Redesigning a minibinder against a Chitinophaga oxidase-family domain, one substitution at a time

Our target is the pyridoxamine 5'-phosphate oxidase N-terminal domain-containing protein from Chitinophaga, or possibly one domain of it.

Target sequence: MTRKDLCAYLQSQSLAVVASINSVGAPQSAVVGIAVSNDMEIIFDTVDSSRKYANLMSDPRVALVIGWDNEVSVQLEGTARLLPPGEPDPLKEVYYGVFPEGRERTATWKGLVHFAITPHWVRYSDFKDQHNPVHEWDWK

Starting binder, a minibinder of 84 residues: SAFDFSLLDLFSLDDSSLENAKKVAKIGMQAATAMANNGYSKEEVKQLLKASKALKRAAEKKNDKDIKYGLSEVKHFLLIIVND

The two are predicted to dock like this:
Amino acid sequence: MTRKDLCAYLQSQSLAVVASINSVGAPQSAVVGIAVSNDMEIIFDTVDSSRKYANLMSDPRVALVIGWDNEVSVQLEGTARLLPPGEPDPLKEVYYGVFPEGRERTATWKGLVHFAITPHWVRYSDFKDQHNPVHEWDWK
Amino acid sequence: SAFDFSLLDLFSLDDSSLENAKKVAKIGMQAATAMANNGYSKEEVKQLLKASKALKRAAEKKNDKDIKYGLSEVKHFLLIIVND
């Protein structure tokens, strides 16, 4: 399995579980809708009143689980950054390519924001593959 | 939970059928009512209700493109608001 194969698999997924760290170091998780760029940036939207917003603004470390059907799962660790609200961004365009209604939502919902996650570690597990079930990358 | 639906079940309705559009529009309108009764902002309630009504109109007109757009809009709105 190549890095290109992994990226294509992730681009086929629409949801992830995102784990973030609150102000006292406790983990919190939520489901988010995702889009994945050709450079493995992972984009989701949320509201600035959410717990995950406050957590990621305080501590940008994030863990994701992406895809959990058909005996396949992807684990990913990385860092999140806020894409500046009210500004054009190529990564927002990647998100709108997956969720076209997200463009109007962003324009009309003032508390709505986008995060981009840069991965530094990824593990792909396919338990149907008895020969090479696990692939792992240090990602920059 | 104040909501009478499952997010996982909701996202399993990913074929943009006319019947699924009507079902999701109904879920969105019911969720907007529950939000209004459970301390959500008036803006959040208004946006969900607007999206749900637009999806209902798309289904009545049998406009496949507007159905697909509206399904994604209502489902994603519920995800953003409810799953935190």

Nothing you are about to see has been measured in a lab: the structures are computed, and each effect is called from how a structure prediction model scores the interface.

1. The first design puts aspartate in place of Glu44, on the binder's third helix. Predicted affinity increases. In the starting model, Glu44 makes only a marginal contact with the target's Trp109. Asp44 packs against that tryptophan and hydrogen-bonds to both Trp109 and the target's Ser49. The charge is unchanged and only the length differs, so the shorter side chain probably suits this spot better. There is a cost elsewhere, since the binder's Asp84 loses its salt bridge with the target's Lys52, while the binder's Glu73 gains one with the target's Arg105. Asp44 is carried forward.

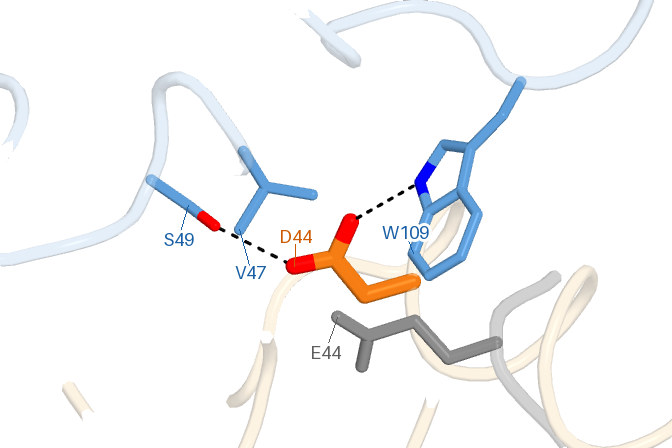
Close-up of aspartate in place of Glu44, with the old side chain in gray, the new one in orange and the target's Val47, Ser49 and Trp109 in blue. Each close-up shows one of several predicted models, with close polar atoms joined by dashes; a bond that most other predictions lack is treated as absent in the text.

2. Next, on the fourth helix, proline in place of His76. This substitution is predicted to be harmful. In the current lead, His76 hydrogen-bonds to the target's Asp45 and Arg105 and also packs against Arg105. The model cannot place Pro76 with any confidence, so there is no new contact to describe. A reasonable inference is that proline, which fits poorly in the middle of a helix and has no polar side-chain group, cannot do histidine's job here. The lead keeps His76.

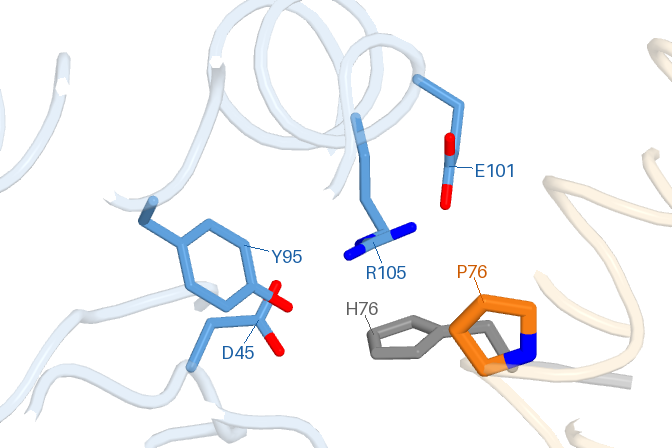
Close-up of proline in place of His76, with the target's Asp45, Tyr95, Glu101 and Arg105.

3. We return to the third helix and try leucine in place of Asp44, the residue that came in with the first design. Predicted affinity increases again. Asp44 was hydrogen-bonding to the target's Ser49 and Trp109 while packing on Trp109. Leu44 gives up both hydrogen bonds and keeps the packing. Nonpolar leucine is likely a better partner for the broad aromatic face of a tryptophan than a charged acid is. Around it, the binder's Phe11 now packs on the target's Leu15, and Tyr69 on the target's Pro100. Leu44 joins the current lead.

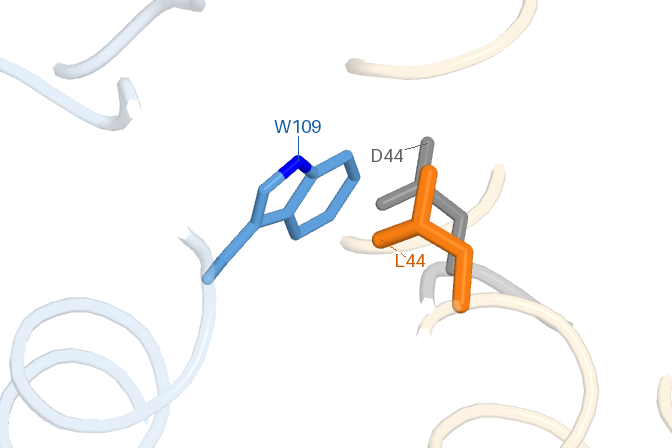
Close-up of leucine in place of Asp44, the old binder laid onto the new pose, with the target's Trp109.

4. Now tyrosine in place of Ile81, near the end of the fourth helix. The predicted loss is large. That may surprise you, because on paper the new residue does more: Ile81 packs only on the target's Trp109, whereas Tyr81 packs on Asp45, Thr46, Val47, Arg105, Trp109 and Leu112 and hydrogen-bonds to Asp45 and Arg105. Its own contacts therefore don't explain the result. What the model does show is loss elsewhere, as the binder's Phe11 leaves the target's Leu15 and Gln47 leaves Thr108. Perhaps the bulkier side chain shifts the binder to make room for itself. Ile81 stays.

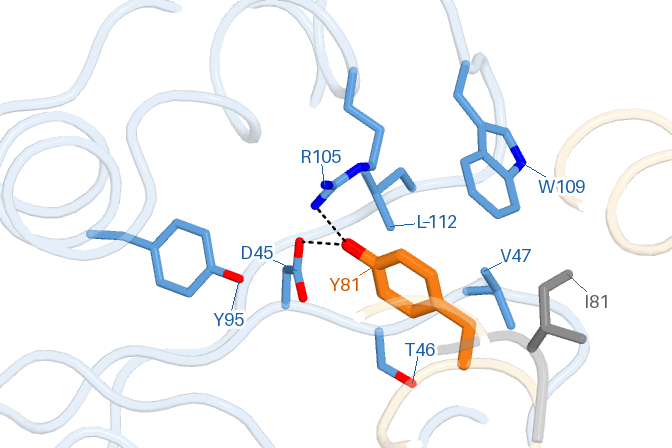
Close-up of tyrosine in place of Ile81, with the target's Asp45, Thr46, Val47, Tyr95, Arg105, Trp109 and Leu112.

5. Tyrosine again, this time in place of Phe77 on the same helix. Predicted affinity decreases sharply. Phe77 packs on the target's Trp109, one aromatic ring against another. The two side chains differ by a single hydroxyl group, yet the model no longer settles on a dependable position for Tyr77. The likely reason is that the hydroxyl brings polarity into a place that favors a purely nonpolar ring. The current lead is unchanged.

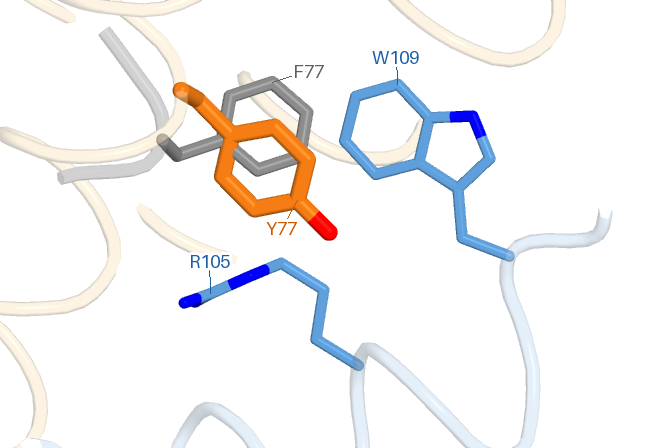
Close-up of tyrosine in place of Phe77, with the target's Arg105 and Trp109.

6. If leucine sits well against a tryptophan, would an aromatic ring sit better? This design has phenylalanine in place of Leu44. It is predicted to be strongly harmful. Leu44 packs on the target's Trp109, but Phe44 holds no lasting contact with the target at all. The binder's Gln47, one helical turn along, also loses its contacts with the target's Thr108. Tyr69 and His76 pick up hydrogen bonds, to Glu104 and to Asp45 and Tyr95 of the target, without rescuing the design. Both side chains are nonpolar, so the larger size of phenylalanine is the likelier problem. Leu44 remains.

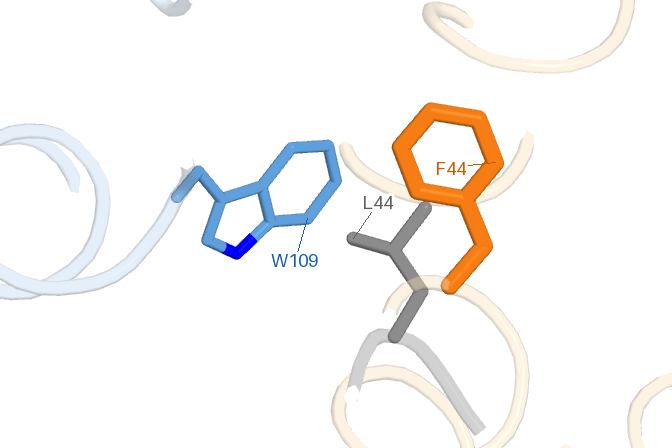
Close-up of phenylalanine in place of Leu44, with the target's Trp109.

7. Phenylalanine once more, now in place of Glu73 on the fourth helix. This one is predicted to be helpful. Glu73 packs on the target's Glu101 and lies close to Glu104, another acid, so like charges face each other across the interface. Phe73 packs on both glutamates and brings no charge. Relief from that repulsion is the simplest explanation. The binder's Tyr69 also gains a hydrogen bond to the target's Glu104, while Asp84 loses a backbone hydrogen bond with Lys52. Phe73 goes into the lead.

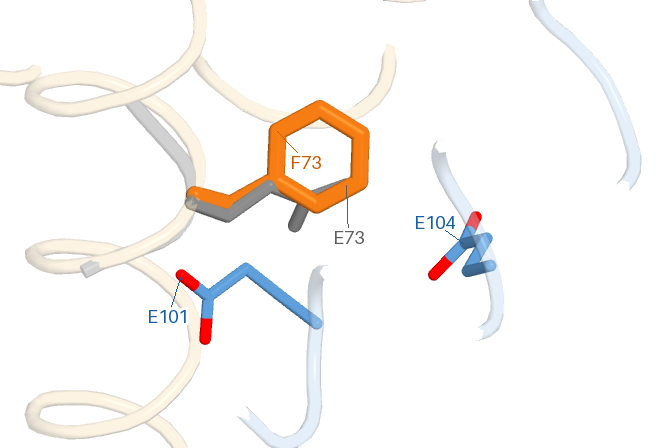
Close-up of phenylalanine in place of Glu73, with the target's Glu101 and Glu104.

8. The next substitution is aspartate in place of Ile80, also on the fourth helix. Predicted affinity drops by a large margin. Ile80 packs on four target residues: Val47, Arg105, Trp109 and Leu112. Asp80 exchanges all of that for a salt bridge with the target's Lys52 and contact with Thr46, including a hydrogen bond. Those are respectable polar interactions, but they probably don't repay the cost of putting a charge where a nonpolar side chain was packed. Nearby, the binder's Leu44 loses Trp109 and Tyr69 loses Pro100. Ile80 is kept.

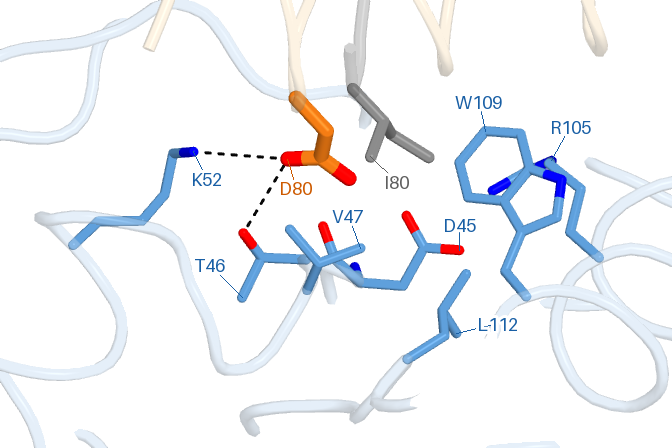
Close-up of aspartate in place of Ile80, with the target's Asp45, Thr46, Val47, Lys52, Arg105, Trp109 and Leu112.

9. Here we have glutamine in place of Ser72, one position before the new phenylalanine. The substitution is predicted to be harmful, though not as severely as the last. Ser72 packs on the target's Glu101 and hydrogen-bonds to it. Gln72 does both of those things and adds a hydrogen bond from its side chain to the backbone of Val98. The local contacts therefore fail to explain the decline. The one recorded loss is at the binder's Ile80, which no longer packs on the target's Leu112. It may be that the longer side chain is simply less easily accommodated. Ser72 stays in the lead.

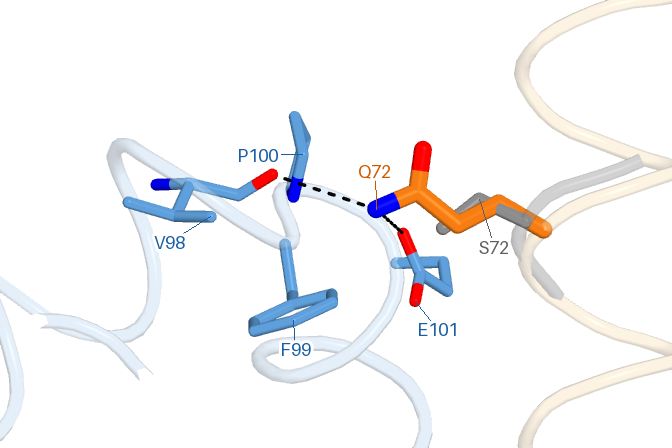
Close-up of glutamine in place of Ser72, with the target's Val98, Phe99, Pro100 and Glu101.

10. Asparagine in place of Tyr69, near the start of the fourth helix, comes next. A large decrease in predicted affinity follows. Tyr69 does two jobs, packing on the target's Pro100 and Glu101 and hydrogen-bonding to Glu104. Asn69 retains little more than a graze against Glu101. The small polar side chain likely lacks the size and the aromatic surface to cover this patch. The binder's Phe73 also lets go of Glu104, and the extra backbone hydrogen bonds at Asp84 don't compensate. We keep Tyr69.

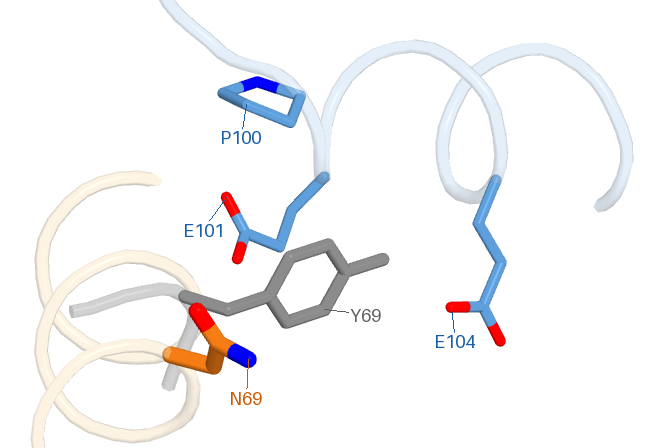
Close-up of asparagine in place of Tyr69, with the target's Pro100, Glu101 and Glu104.

11. We move to the loop at the binder's far end, with glutamine in place of Asn83. Predicted affinity increases. The two side chains carry the same amide group, and glutamine is longer by one carbon. Both hydrogen-bond through the side chain to the backbone of the target's Val31, both pack on Val31, and in both cases the residue's own backbone hydrogen-bonds to Lys52. Gln83 gives up packing on the target's Ala30, while the neighboring Asp84 gains a backbone hydrogen bond with Lys52. That gain may contribute, but the contacts alone don't make a strong case for the improvement. Gln83 is carried forward.

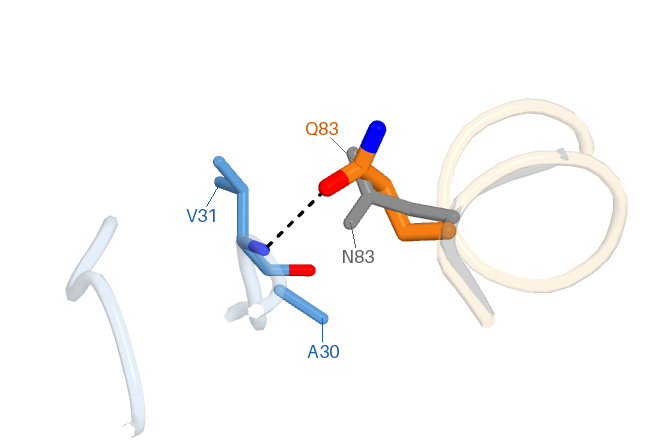
Close-up of glutamine in place of Asn83, with the target's Ala30 and Val31.

12. Back to Tyr69, with lysine in its place. With two glutamates nearby on the target, a positive charge looks tempting. It is nevertheless predicted to be very harmful. Tyr69 packs on the target's Pro100 and Glu101 and hydrogen-bonds to Glu104, whereas Lys69 settles into no stable contact, not even with the acids. Together with the asparagine result, this suggests that the aromatic ring matters here and that charge cannot stand in for it. The binder's Gln47 loses the target's Thr108 as well, and Phe73 loses Glu104. Tyr69 stays.

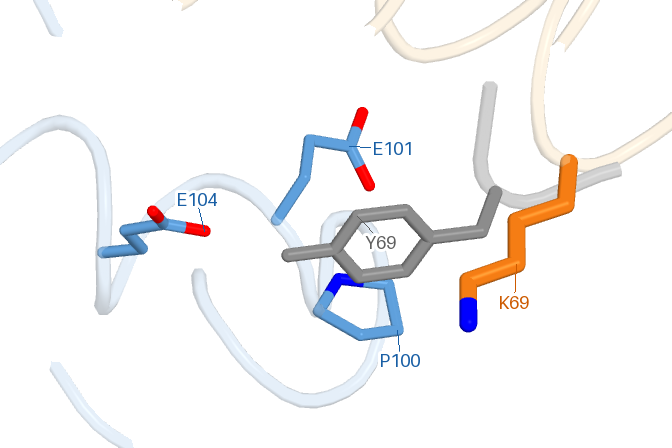
Close-up of lysine in place of Tyr69, with the target's Pro100, Glu101 and Glu104.

13. Now a position we haven't touched: asparagine in place of Leu79, on the fourth helix. Predicted affinity falls steeply. Leu79 packs on the target's Val31 and Val32, two nonpolar residues on a strand. Asn79 has no position the model will commit to. The natural inference is that a polar amide is a poor substitute for leucine against a pair of valines. The current lead keeps Leu79.

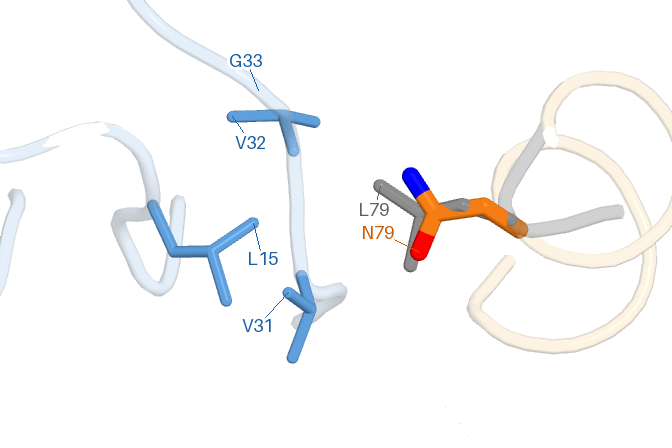
Close-up of asparagine in place of Leu79, with the target's Leu15, Val31, Val32 and Gly33.

14. At the same position, lysine in place of Leu79. Again the substitution is predicted to be highly harmful. The starting contacts are the same, leucine against the target's Val31 and Val32, and the placement of Lys79 is again too uncertain to interpret. Lysine is long enough to reach, but it ends in a positive charge, and neither valine offers that charge a partner. Leu79 holds its place.

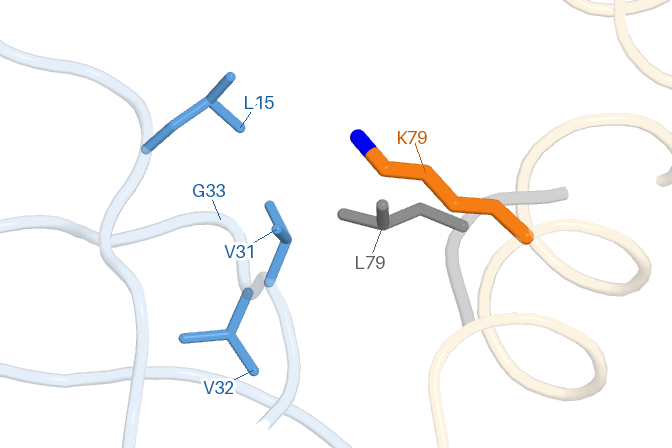
Close-up of lysine in place of Leu79, with the target's Leu15, Val31, Val32 and Gly33.

15. A gentler change follows, valine in place of Ile81. This is predicted to be harmless, with affinity essentially unchanged. Ile81 packs on the target's Trp109, and so does Val81. Valine is smaller by one carbon but just as nonpolar, which is probably why the model hardly distinguishes them. With no gain to carry forward, the lead keeps Ile81.

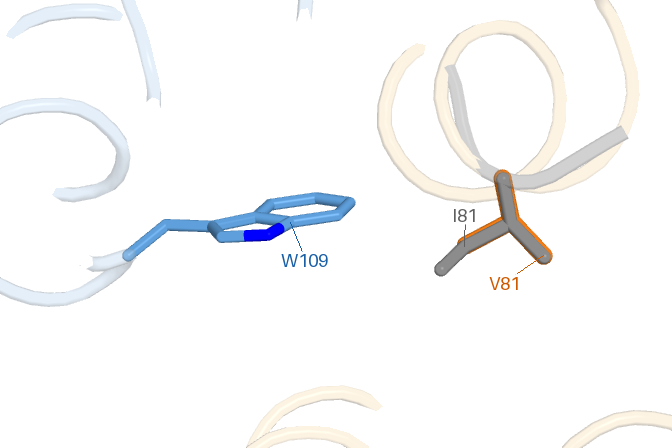
Close-up of valine in place of Ile81, with the target's Trp109.

16. The companion test is leucine in place of Ile81. Predicted affinity again stays about level. Leu81 packs on the target's Trp109 as isoleucine does. The two side chains contain the same atoms in a different branching pattern, and that difference seems not to matter here. Ile81 remains in the lead.

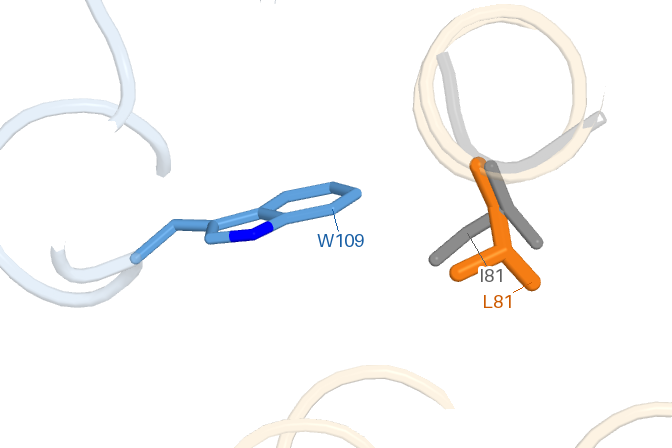
Close-up of leucine in place of Ile81, with the target's Trp109.

17. Phenylalanine in place of Leu44 returns, now in a lead that also carries Phe73 and Gln83. The new surroundings don't help, and the predicted loss is large once more. This time Phe44 does pack on the target's Trp109, just as Leu44 does, so a missing contact at this residue cannot be the whole story. The binder's Gln47 loses a hydrogen bond to the target's Thr108, and Asp84 loses its backbone hydrogen bond with Lys52. Excess size at position 44 remains a plausible cause in both backgrounds. Leu44 stays.

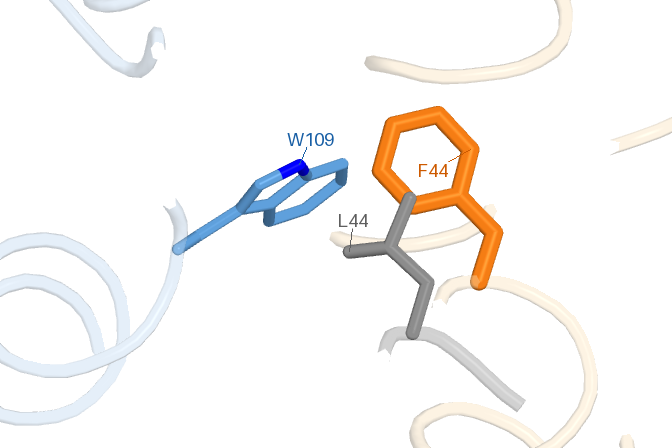
Close-up of phenylalanine in place of Leu44 in the later lead, with the target's Trp109.

18. What is Gln47 itself worth? This design has leucine in its place, on the third helix. The change is predicted to be harmless. Gln47 packs on the target's Thr108 and hydrogen-bonds to both its side chain and its backbone. Leu47 loses the hydrogen bonds and keeps the packing. Perhaps the better nonpolar contact offsets the lost polar ones. Gln47 is retained, since nothing is gained by replacing it.

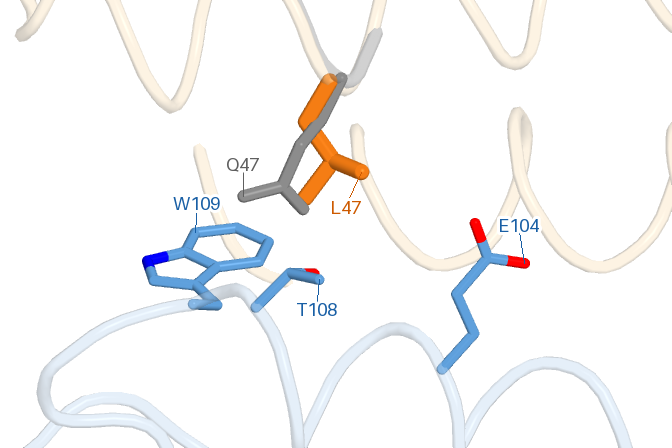
Close-up of leucine in place of Gln47, with the target's Glu104, Thr108 and Trp109.

19. Finally, tyrosine in place of Leu79. Predicted affinity decreases by a wide margin. Unlike asparagine and lysine, Tyr79 does find a place, packing on the target's Leu15 and Val31, but it leaves Val32. The binder's Phe11 moves from Leu15 to Val31, Leu44 loses Trp109, and Gln47 loses its hydrogen bond to the backbone of Thr108. A larger, partly polar side chain seems to disturb the arrangement that leucine allows. Leu79 stays.

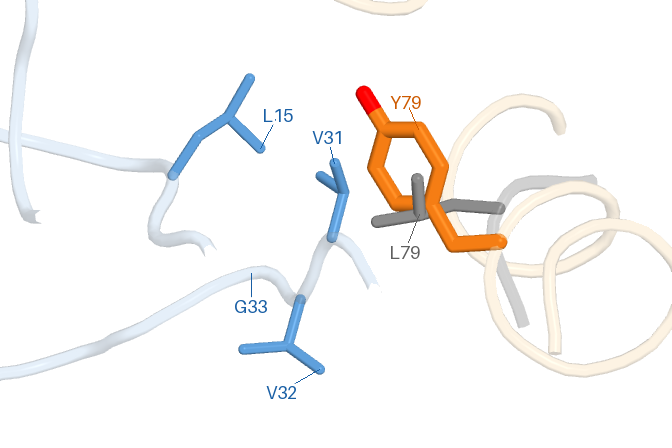
Close-up of tyrosine in place of Leu79, with the target's Leu15, Val31, Val32 and Gly33.

The best design overall is therefore the lead from the eleventh design, which carries Leu44, Phe73 and Gln83. Its predicted affinity is far above that of the starting binder.

Final binder: SAFDFSLLDLFSLDDSSLENAKKVAKIGMQAATAMANNGYSKELVKQLLKASKALKRAAEKKNDKDIKYGLSFVKHFLLIIVQD

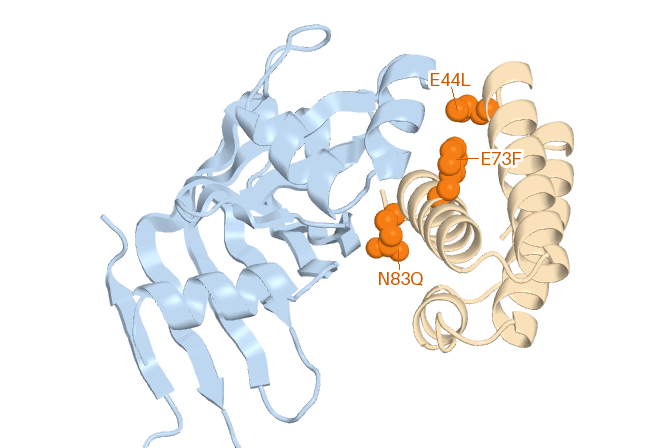
The whole final complex, with the target in pale blue, the binder in pale orange and the side chains that differ from the start as orange spheres.

So what does this target want from a binder? The predictions favor a fourth helix that is mostly nonpolar where it meets the target. Leu79 faces Val31 and Val32, and asparagine, lysine and tyrosine all fail there, so a compact nonpolar side chain looks best. Ile80 belongs among Arg105, Trp109 and Leu112, and a negative charge is to be avoided. Around Trp109, position 77 favors phenylalanine over tyrosine, position 81 accepts isoleucine, valine or leucine but not tyrosine, and position 44 prefers leucine to either acid or to phenylalanine.

The acidic patch at Glu101 and Glu104 asks for something different. Keep tyrosine at position 69, where it both packs and hydrogen-bonds, and avoid a negative charge at position 73, where phenylalanine does better. Serine at position 72 is favored over glutamine, and histidine at position 76 over proline, though each rests on a single comparison. Position 47 is forgiving, with glutamine and leucine about equal. In the end loop, glutamine is preferred to asparagine at position 83, for reasons the contacts leave mostly open. The broader lesson is to match size as well as polarity, because additional contacts, as with tyrosine at position 81, do not guarantee a better prediction.